# A nanobody against a CopG ribbon-helix-helix protein

The nanobody covered two parts of its target, a CopG domain-containing ribbon-helix-helix protein from Betaproteobacteria. One was an extended N-terminal segment with exposed backbone. The other was a helical surface where leucine and isoleucine lay among charged side chains.

Target sequence: MTNYTEEHRVEEDTSDKLRILIEESGLTQNEALARFNRGQARKMALRTLKSYLASRDAKTRINCSDAILERMRKVLRQT

Starting nanobody: QVQLQQSGGGLVQAGGSLRLSCAASGRTDGIKVVGWFRQAPGKEREFVGGIFLLSRRATYADSVRGRFTISRDDAKATVYLQMNSLKPEDTAVYYCATAYIGGSLDRESEYDIWGQGTQVTVSS

Computed backbone of the complex, before any changes:
């Protein structure tokens, strides 16, 4: 029997959701990014992904759009 | 693909306990989350609780927090919902569900495979 640690509800802003998606996939940021970029004419840079995932008070933080979040969901769904 | 077989449930007096089981078979190695939902007569289906399998983290709806606990037998690919201090308002059909994506526990639409449902009736 494995006990699980209770957490707050996981839904916060889109960047928190993006971070959780990648963490729970078991992939590194580089691996997740490679899947995100597969088949794309314009590729996301790793530094852009890191900016989405930066803490809320970091100068490098930028907003992650719903479209970015939804594409990451799609590419990680069948890992 | 993956099949979910639910068991447990039944009739119990208020204050009692039940344990529901959700056994997964088939291609279980890609499952990232397991969720429990319930639907009472005349109501929409609602989230009860869920777990992230990789990080071993759980979340519960406020209405059941402290009373319900999710656990897993890793060897058997089986998830349990332990329901304690049951109340008549817990009466519902309970469903387990799984998904191959680990982004959210409480979004019904993100779950790929659903169990058949198990009736729980709590009498006063």
């Amino acid at each position: 029997m494995t006990n699980y640690t209770e957490e707050h509800r996981v839904e916060e802003d889109t960047s928190d959701k993006l971070r959780i998606l990648i963490e729970e996939s078991g992939l590194t940021q580089n691996e997740a990014l490679a899947r995100f970029n597969r088949g794309q004419a314009r590729k996301m840079a790793l530094r852009t992904l890191k900016s989405y995932l930066a803490s809320r008070d970091a100068k490098t933080r930028i907003n992650c759009s719903d479209a970015i979040l939804e594409r990451m969901r799609k590419v990680l769904r069948q890992t | 693909q993956v099949q979910l077989q639910q068991s447990g449930g039944g009739l119990v007096q208020a204050g009692g306990s039940l344990r529901l089981s959700c056994a997964a078979s088939g291609r279980t190695d890609g499952i990232k989350v397991v969720g429990w939902f319930r639907q009472a007569p005349g109501k929409e289906r609602e989230f009860v609780g869920g777990i992230f399998l990789l990080s071993r983290r759980a979340t519960y709806a406020d209405s059941v927090r402290g009373r319900f606990t999710i656990s897993r037998d890793d060897a058997k690919a089986t998830v349990y919902l332990q329901m304690n201090s049951l109340k008549p308002e817990d009466t519902a059909v309970y469903y387990c569900a799984t998904a191959y994506i680990g982004g959210s526990l409480d979004r019904e639409s993100e779950y790929d495979i659903w169990g058949q449902g198990t009736q729980v009736t709590v009498s006063s």

All structures and binding changes described here were predicted by computation, and none was observed experimentally. Residues are numbered sequentially along each chain, without an antibody numbering scheme. Each design was built on and compared with the template, the best sequence up to that point.

## The helical surface

When Val33→Ala, Phe52→Tyr, Gly102→Ala and Glu110→Asp were applied, binding was predicted to strengthen. In CDR2, Tyr52 kept the ring's packing against target Ile20 and Glu24. In CDR3, Ala102 rested on target Glu24, which glycine had only grazed, while Asp110 retained the salt bridge to target Arg73 but lost glutamate's other contacts. CDR1 position 33 made no lasting contact either way. No single swap could be credited, and all four entered the template.

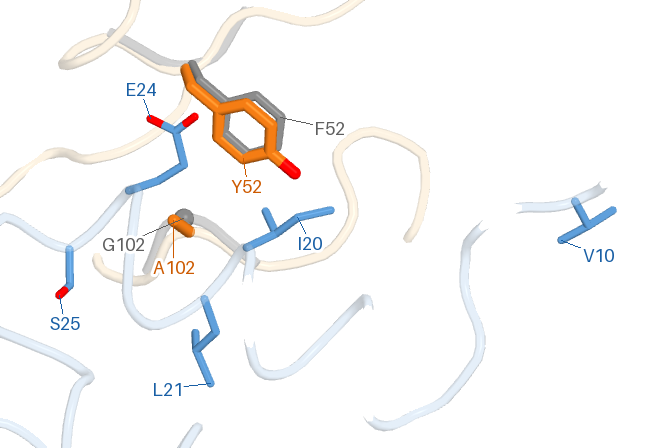
Phe52→Tyr and Gly102→Ala near target Ile20, Leu21 and Glu24, with old side chains gray, new ones orange and target residues blue. Only one of the repeated predictions is pictured each time, with dashes for its possible hydrogen bonds; the text follows the consensus of the predictions, so the two can differ.

The predicted outcome of Tyr52→Ser, Tyr100→Trp, Gly103→Tyr and Ser104→Ile was a large loss of binding. No reliable pose emerged. The design removed the ring lying on target Ile20 and Glu24 and enlarged three CDR3 residues, including the one beside target Gln78 and Thr79. Either change could have disturbed the fit.

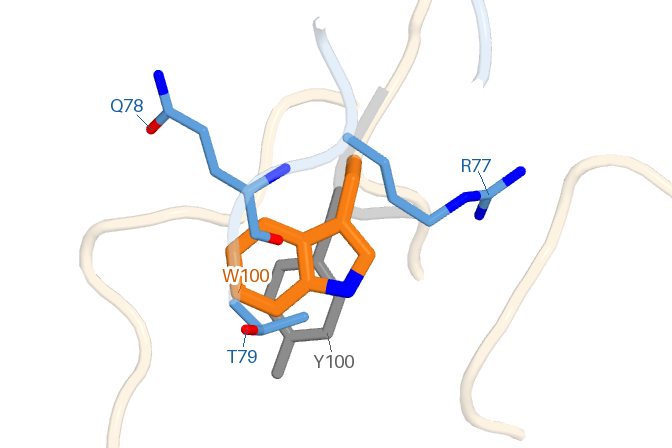
Tyr100→Trp laid onto the template's pose, beside target Arg77, Gln78 and Thr79.

## The strand and the helix end

The sequence containing Thr59→Ile in CDR2 was predicted to bind more tightly. Threonine had made no stable contact in the template, whereas isoleucine lay against target Glu7 and Arg9, probably using the nonpolar stems of these charged side chains. Binder Phe47 also reached target Arg9, and binder Arg57 regained a salt bridge to target Glu7. The swap was kept.

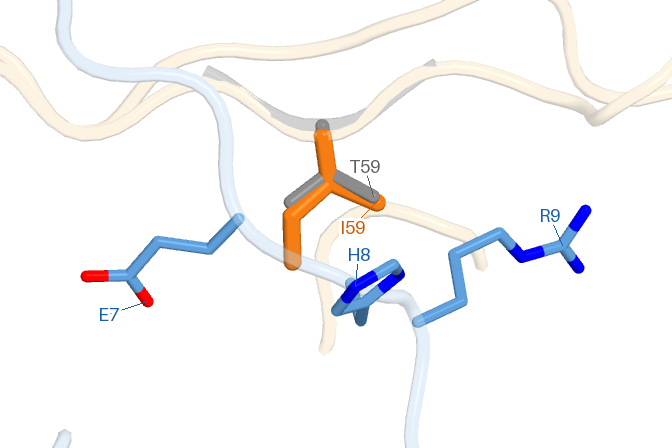
Thr59→Ile beside target Glu7, His8 and Arg9, with the old binder laid onto the new pose.

With Tyr100→Ile in CDR3, the binder was expected to bind more readily. Tyrosine now only brushed target Gln78, but isoleucine packed against target Arg77, and neighboring binder Ile101 recovered contact with target Arg73. The smaller side chain may have seated the loop better on the helix. This design became the template.

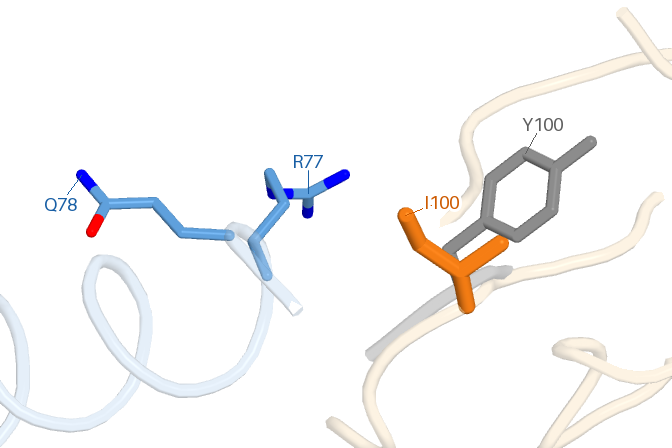
Tyr100→Ile beside target Arg77 and Gln78.

As for Arg56→Lys in CDR2, the modelled binder ended up binding about as well as before. Lysine preserved both the packing on target Thr2 and Tyr4 and the backbone hydrogen bond to target Thr5, suggesting that either long, basic side chain could serve. The template kept arginine.

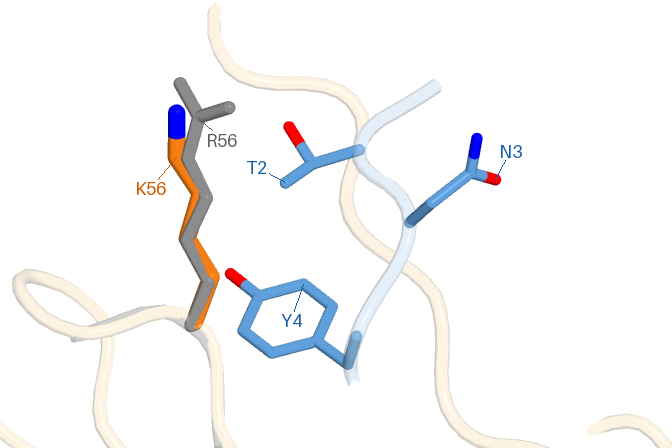
Arg56→Lys beside target Thr2, Asn3 and Tyr4.

When Ile100→Phe and Ser104→Leu were applied in CDR3, binding was predicted to weaken. Phe100 lost the contact with target Arg77, and Leu104 traded a hydrogen bond to target Glu12 for packing on target Leu21. The binder shifted, giving up contacts with target Tyr4 and Arg9, which its new contacts apparently did not repay. Neither swap was retained.

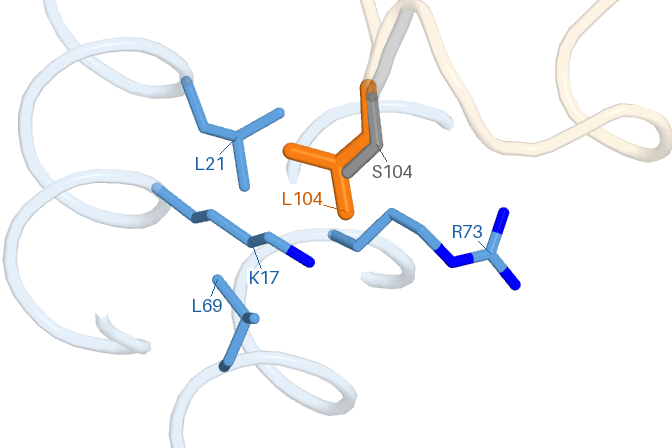
Ser104→Leu near target Lys17, Leu21, Leu69 and Arg73, with the old binder laid onto the new pose.

## CDR2 between strand and helix

The computed outcome of Arg57→Gln was a severe loss of binding. Arginine had formed salt bridges to both Glu7 on the target's strand and Glu24 on its helix. Glutamine, shorter and neutral, could not supply those charge pairs, which probably explains why no dependable pose was found.

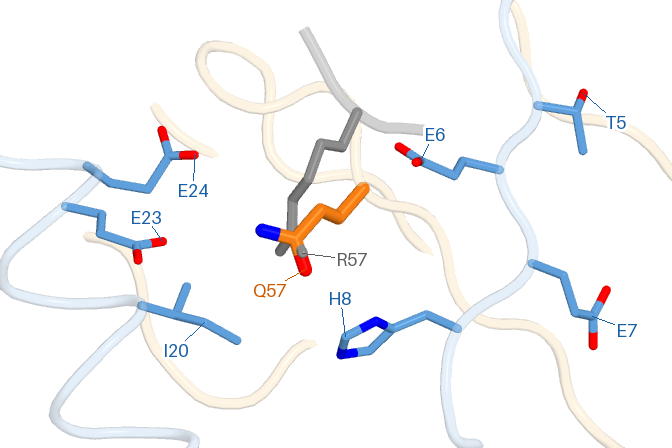
Arg57→Gln among target residues including Glu7, Ile20, Glu23 and Glu24.

The sequence containing Tyr52→Ile was predicted to bind far more loosely. Tyrosine had covered target Ile20 and Glu24, as phenylalanine had before it, but isoleucine gave no credible pose. Hydrophobicity alone seemed insufficient where a broad, flat ring had lain.

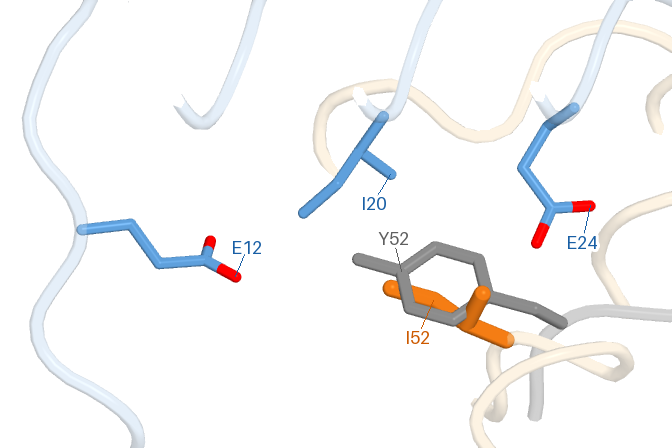
Tyr52→Ile near target Glu12, Ile20 and Glu24.

Given Tyr52→Leu, Arg56→Lys, Ile100→Val and Asp106→His, the binder was expected to bind much less readily. Its placement became uncertain. Lys56 had been tolerated alone, so suspicion fell on the others: the ring at 52 was gone, the side chain on target Arg77 was shorter, and CDR3 Asp106 was no longer there to pair with target Arg9. The template stayed unchanged.

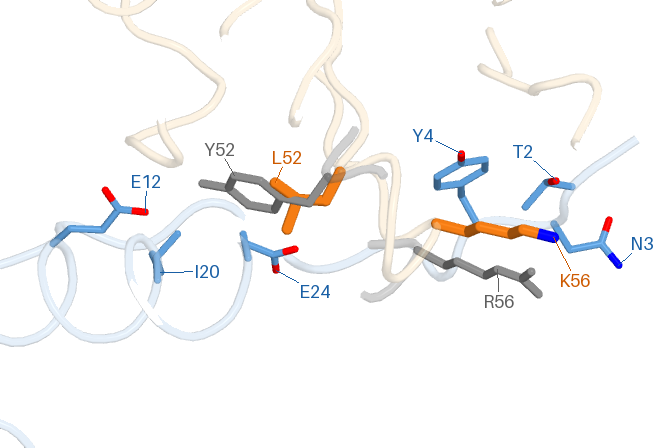
Tyr52→Leu and Arg56→Lys laid onto the template's pose, near target Thr2, Tyr4, Ile20 and Glu24.

## The target's C-terminal region

As for Gly30→Arg and Ile100→Leu, the modelled binder ended up binding better. In CDR1, where glycine had made no lasting contact, Arg30 hydrogen-bonded to the backbone of target Arg77 and packed on target Thr79. Leu100 gave up isoleucine's packing, while binder Asp110 regained its salt bridge to target Arg73. Arginine's reach was a plausible cause, although it was not tested alone. Both swaps were carried forward.

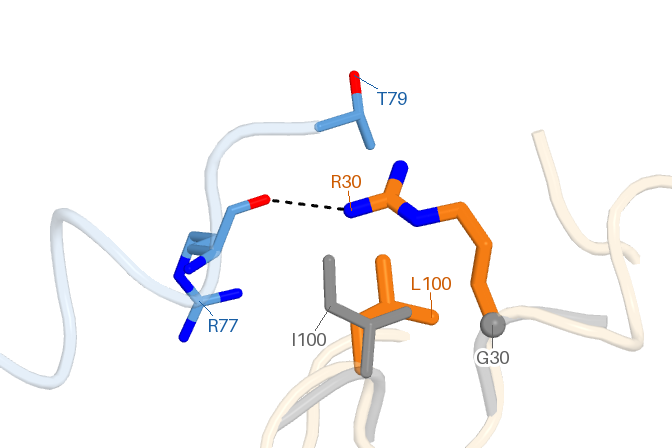
Gly30→Arg and Ile100→Leu beside target Arg77 and Thr79.

When Ile59→Thr and Ile101→Val were applied, binding was predicted to weaken. Thr59 only skimmed target Glu7 and Arg9, undoing an earlier favorable swap. Val101 still touched target Leu21, Leu76 and Arg77 but no longer packed on Arg73. Both swaps removed nonpolar surface, and their shares of the loss could not be separated.

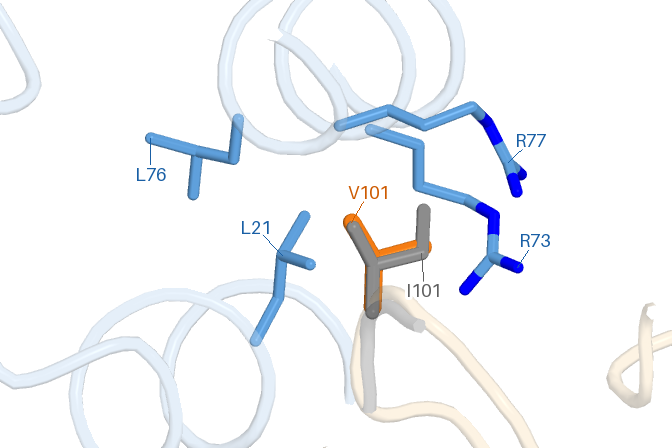
Ile101→Val among target Leu21, Arg73, Leu76 and Arg77.

## Around target Tyr4 and Glu24

The predicted outcome of Ile51→Arg in CDR2 was a large loss of binding. Isoleucine had packed against target Tyr4, whereas arginine found no steady partner. The pose moved, and binder Arg56 lost its hold on target Thr2, Tyr4 and Thr5. A long, charged side chain appeared to suit this nonpolar contact poorly.

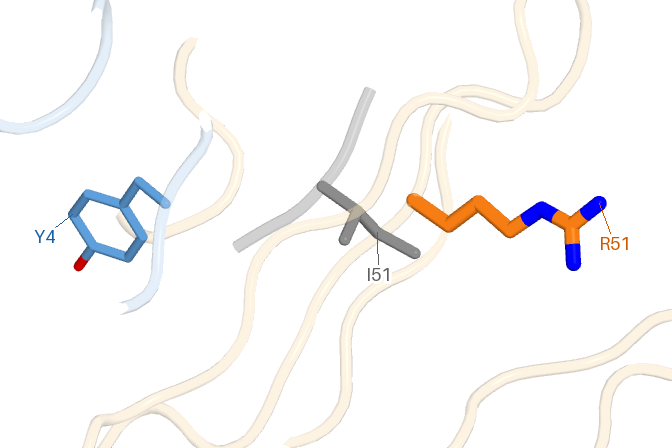
Ile51→Arg beside target Tyr4.

The sequence containing Leu53→Tyr and Ala102→Ser was computed to bind far more loosely. In CDR2, Tyr53 lost leucine's light touch on target Tyr4. Ser102 replaced packing on target Glu24 with a hydrogen bond to its backbone. The binder shifted, and its Ile51 came away from target Tyr4.

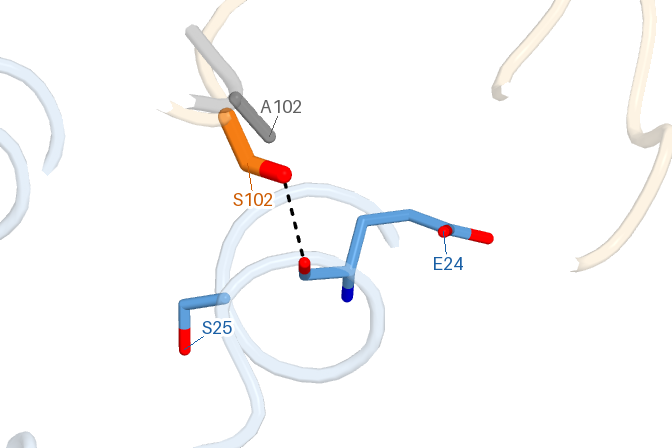
Ala102→Ser beside target Glu24 and Ser25, with the old binder laid onto the new pose.

With Ile51→Tyr, the binder was expected to bind much less readily. Like arginine, tyrosine failed to keep the contact with target Tyr4. The two results suggested that this position needed a compact aliphatic side chain.

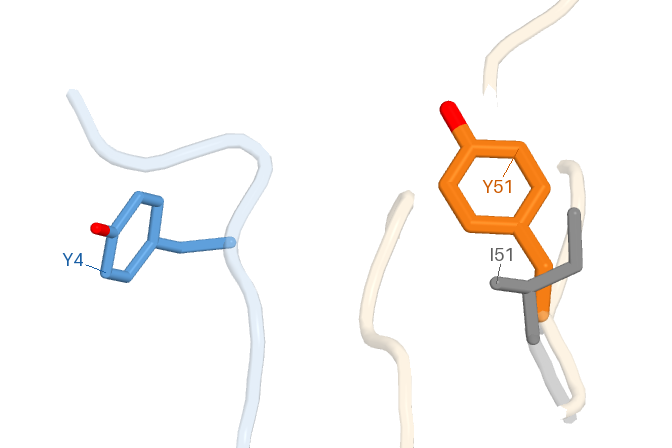
Ile51→Tyr beside target Tyr4.

As for Ala102→Ser alone, the modelled binder ended up binding far worse. Serine again bonded to the backbone of target Glu24, and the pose again moved, breaking the packing of binder Lys32, Ile51 and Leu54. One added hydroxyl was therefore enough for a large predicted loss, perhaps because satisfying it displaced the binder.

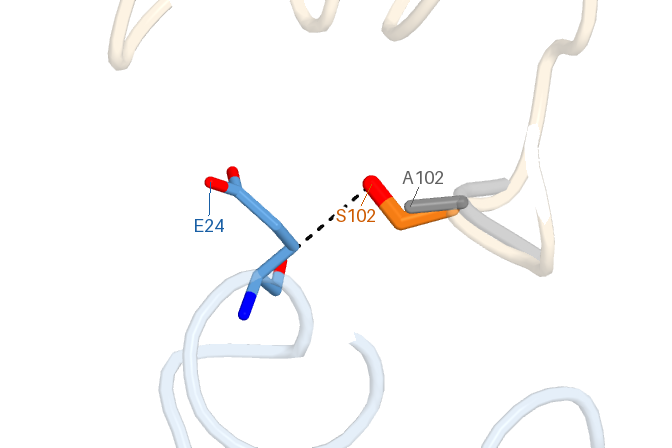
Ala102→Ser beside target Glu24, with the old binder laid onto the new pose.

## CDR2 and CDR3 across the interface

When Tyr52→Asn, Arg57→Lys, Ile59→Thr and Arg107→Asp were applied, binding was predicted to weaken sharply. The binder adopted a different pose, with Asn52 grazing target Thr28 and neither Lys57 nor Thr59 making steady contact. CDR3 Asp107 paired with target Lys50, whereas arginine had sat near the like charge of target Lys17. Losing three CDR2 contacts probably outweighed any relief of that repulsion.

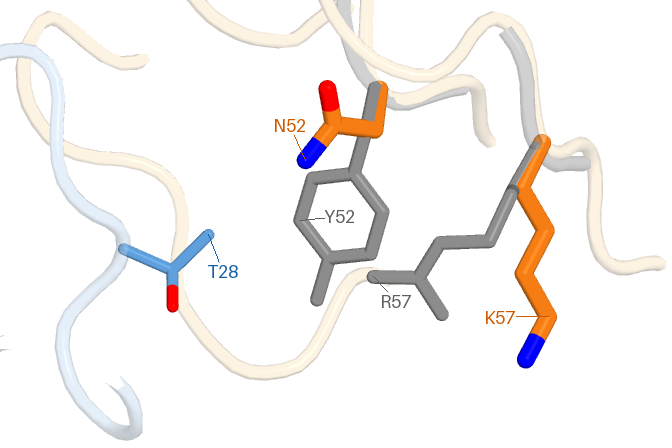
Arg57→Lys and Tyr52→Asn with target Thr28, the old binder laid onto the new pose.

The computed outcome of Ser104→Tyr was a large loss of binding. Tyrosine exchanged the hydrogen bond to target Glu12 for packing on target Lys17, Leu21, Leu69 and Arg73. As with leucine here, the pose shifted and contacts with target Tyr4 and Ser25 were lost. The added bulk apparently gained local packing at the expense of the overall fit.

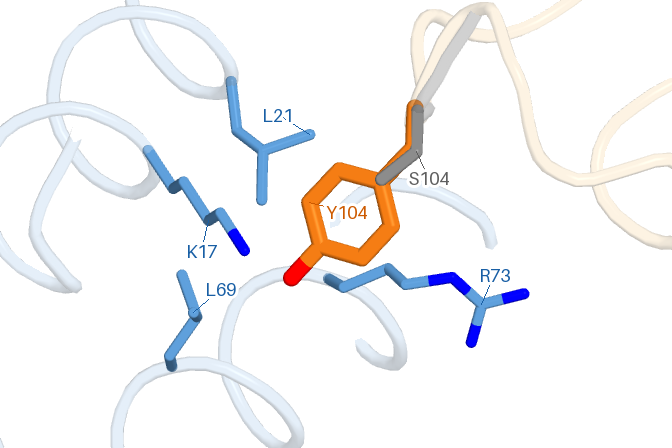
Ser104→Tyr among target Lys17, Leu21, Leu69 and Arg73, with the old binder laid onto the new pose.

The sequence containing Leu53→Lys was predicted to bind far more loosely. No trustworthy pose was obtained. Leucine had only brushed target Tyr4, so its contacts did not explain the size of the loss, though it may have helped shape CDR2.

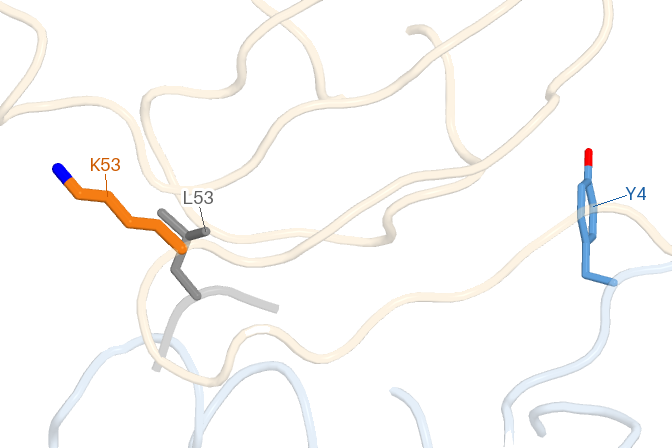
Leu53→Lys beside target Tyr4.

## The interface as a whole

The best design was the template established by Gly30→Arg and Ile100→Leu, which also carried Val33→Ala, Phe52→Tyr, Thr59→Ile, Gly102→Ala and Glu110→Asp. It had a confidently modelled interface and was predicted to bind far better than the starting nanobody.

Its sequence: QVQLQQSGGGLVQAGGSLRLSCAASGRTDRIKAVGWFRQAPGKEREFVGGIYLLSRRAIYADSVRGRFTISRDDAKATVYLQMNSLKPEDTAVYYCATALIAGSLDRESDYDIWGQGTQVTVSS

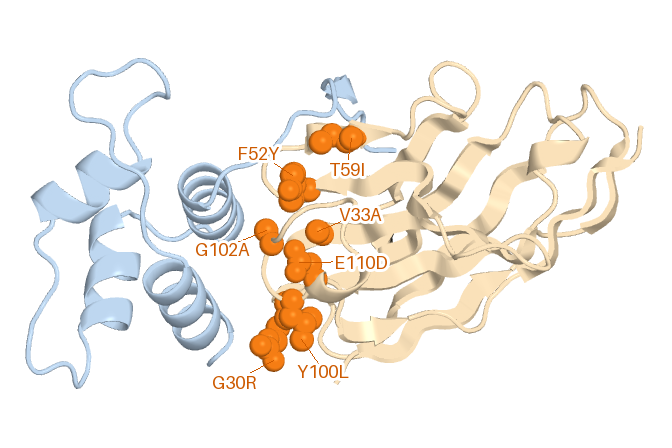
The whole complex, with the target pale blue, the binder pale orange and side chains that differ from the start as orange spheres.

Along the target's N-terminal segment, the predictions favored backbone pairing through binder positions 56 and 58, supported by compact Ile51 on target Tyr4 and Ile59 on target Glu7 and Arg9. Binder position 56 accepted arginine or lysine, while 57 favored arginine spanning target Glu7 and Glu24.

On the helical surface, they favored an aromatic ring at binder position 52, alanine at 102, a small serine at 104 and an aliphatic residue at 100. Binder Ile101 covered target Leu21, Arg73, Leu76 and Arg77. Binder Asp106, Asp110 and Asp112 answered the charges of target Arg9, Arg73 and Arg77, respectively, and binder Arg30 reached the target's C-terminus.

The predictions argued against losing the ring at binder position 52 or the charge at 57, and against arginine or tyrosine at 51, lysine at 53, a hydroxyl at 102 and bulk at 104. New contacts on the helices were consistently disfavored when they came at the cost of the binder's grip on the N-terminal segment.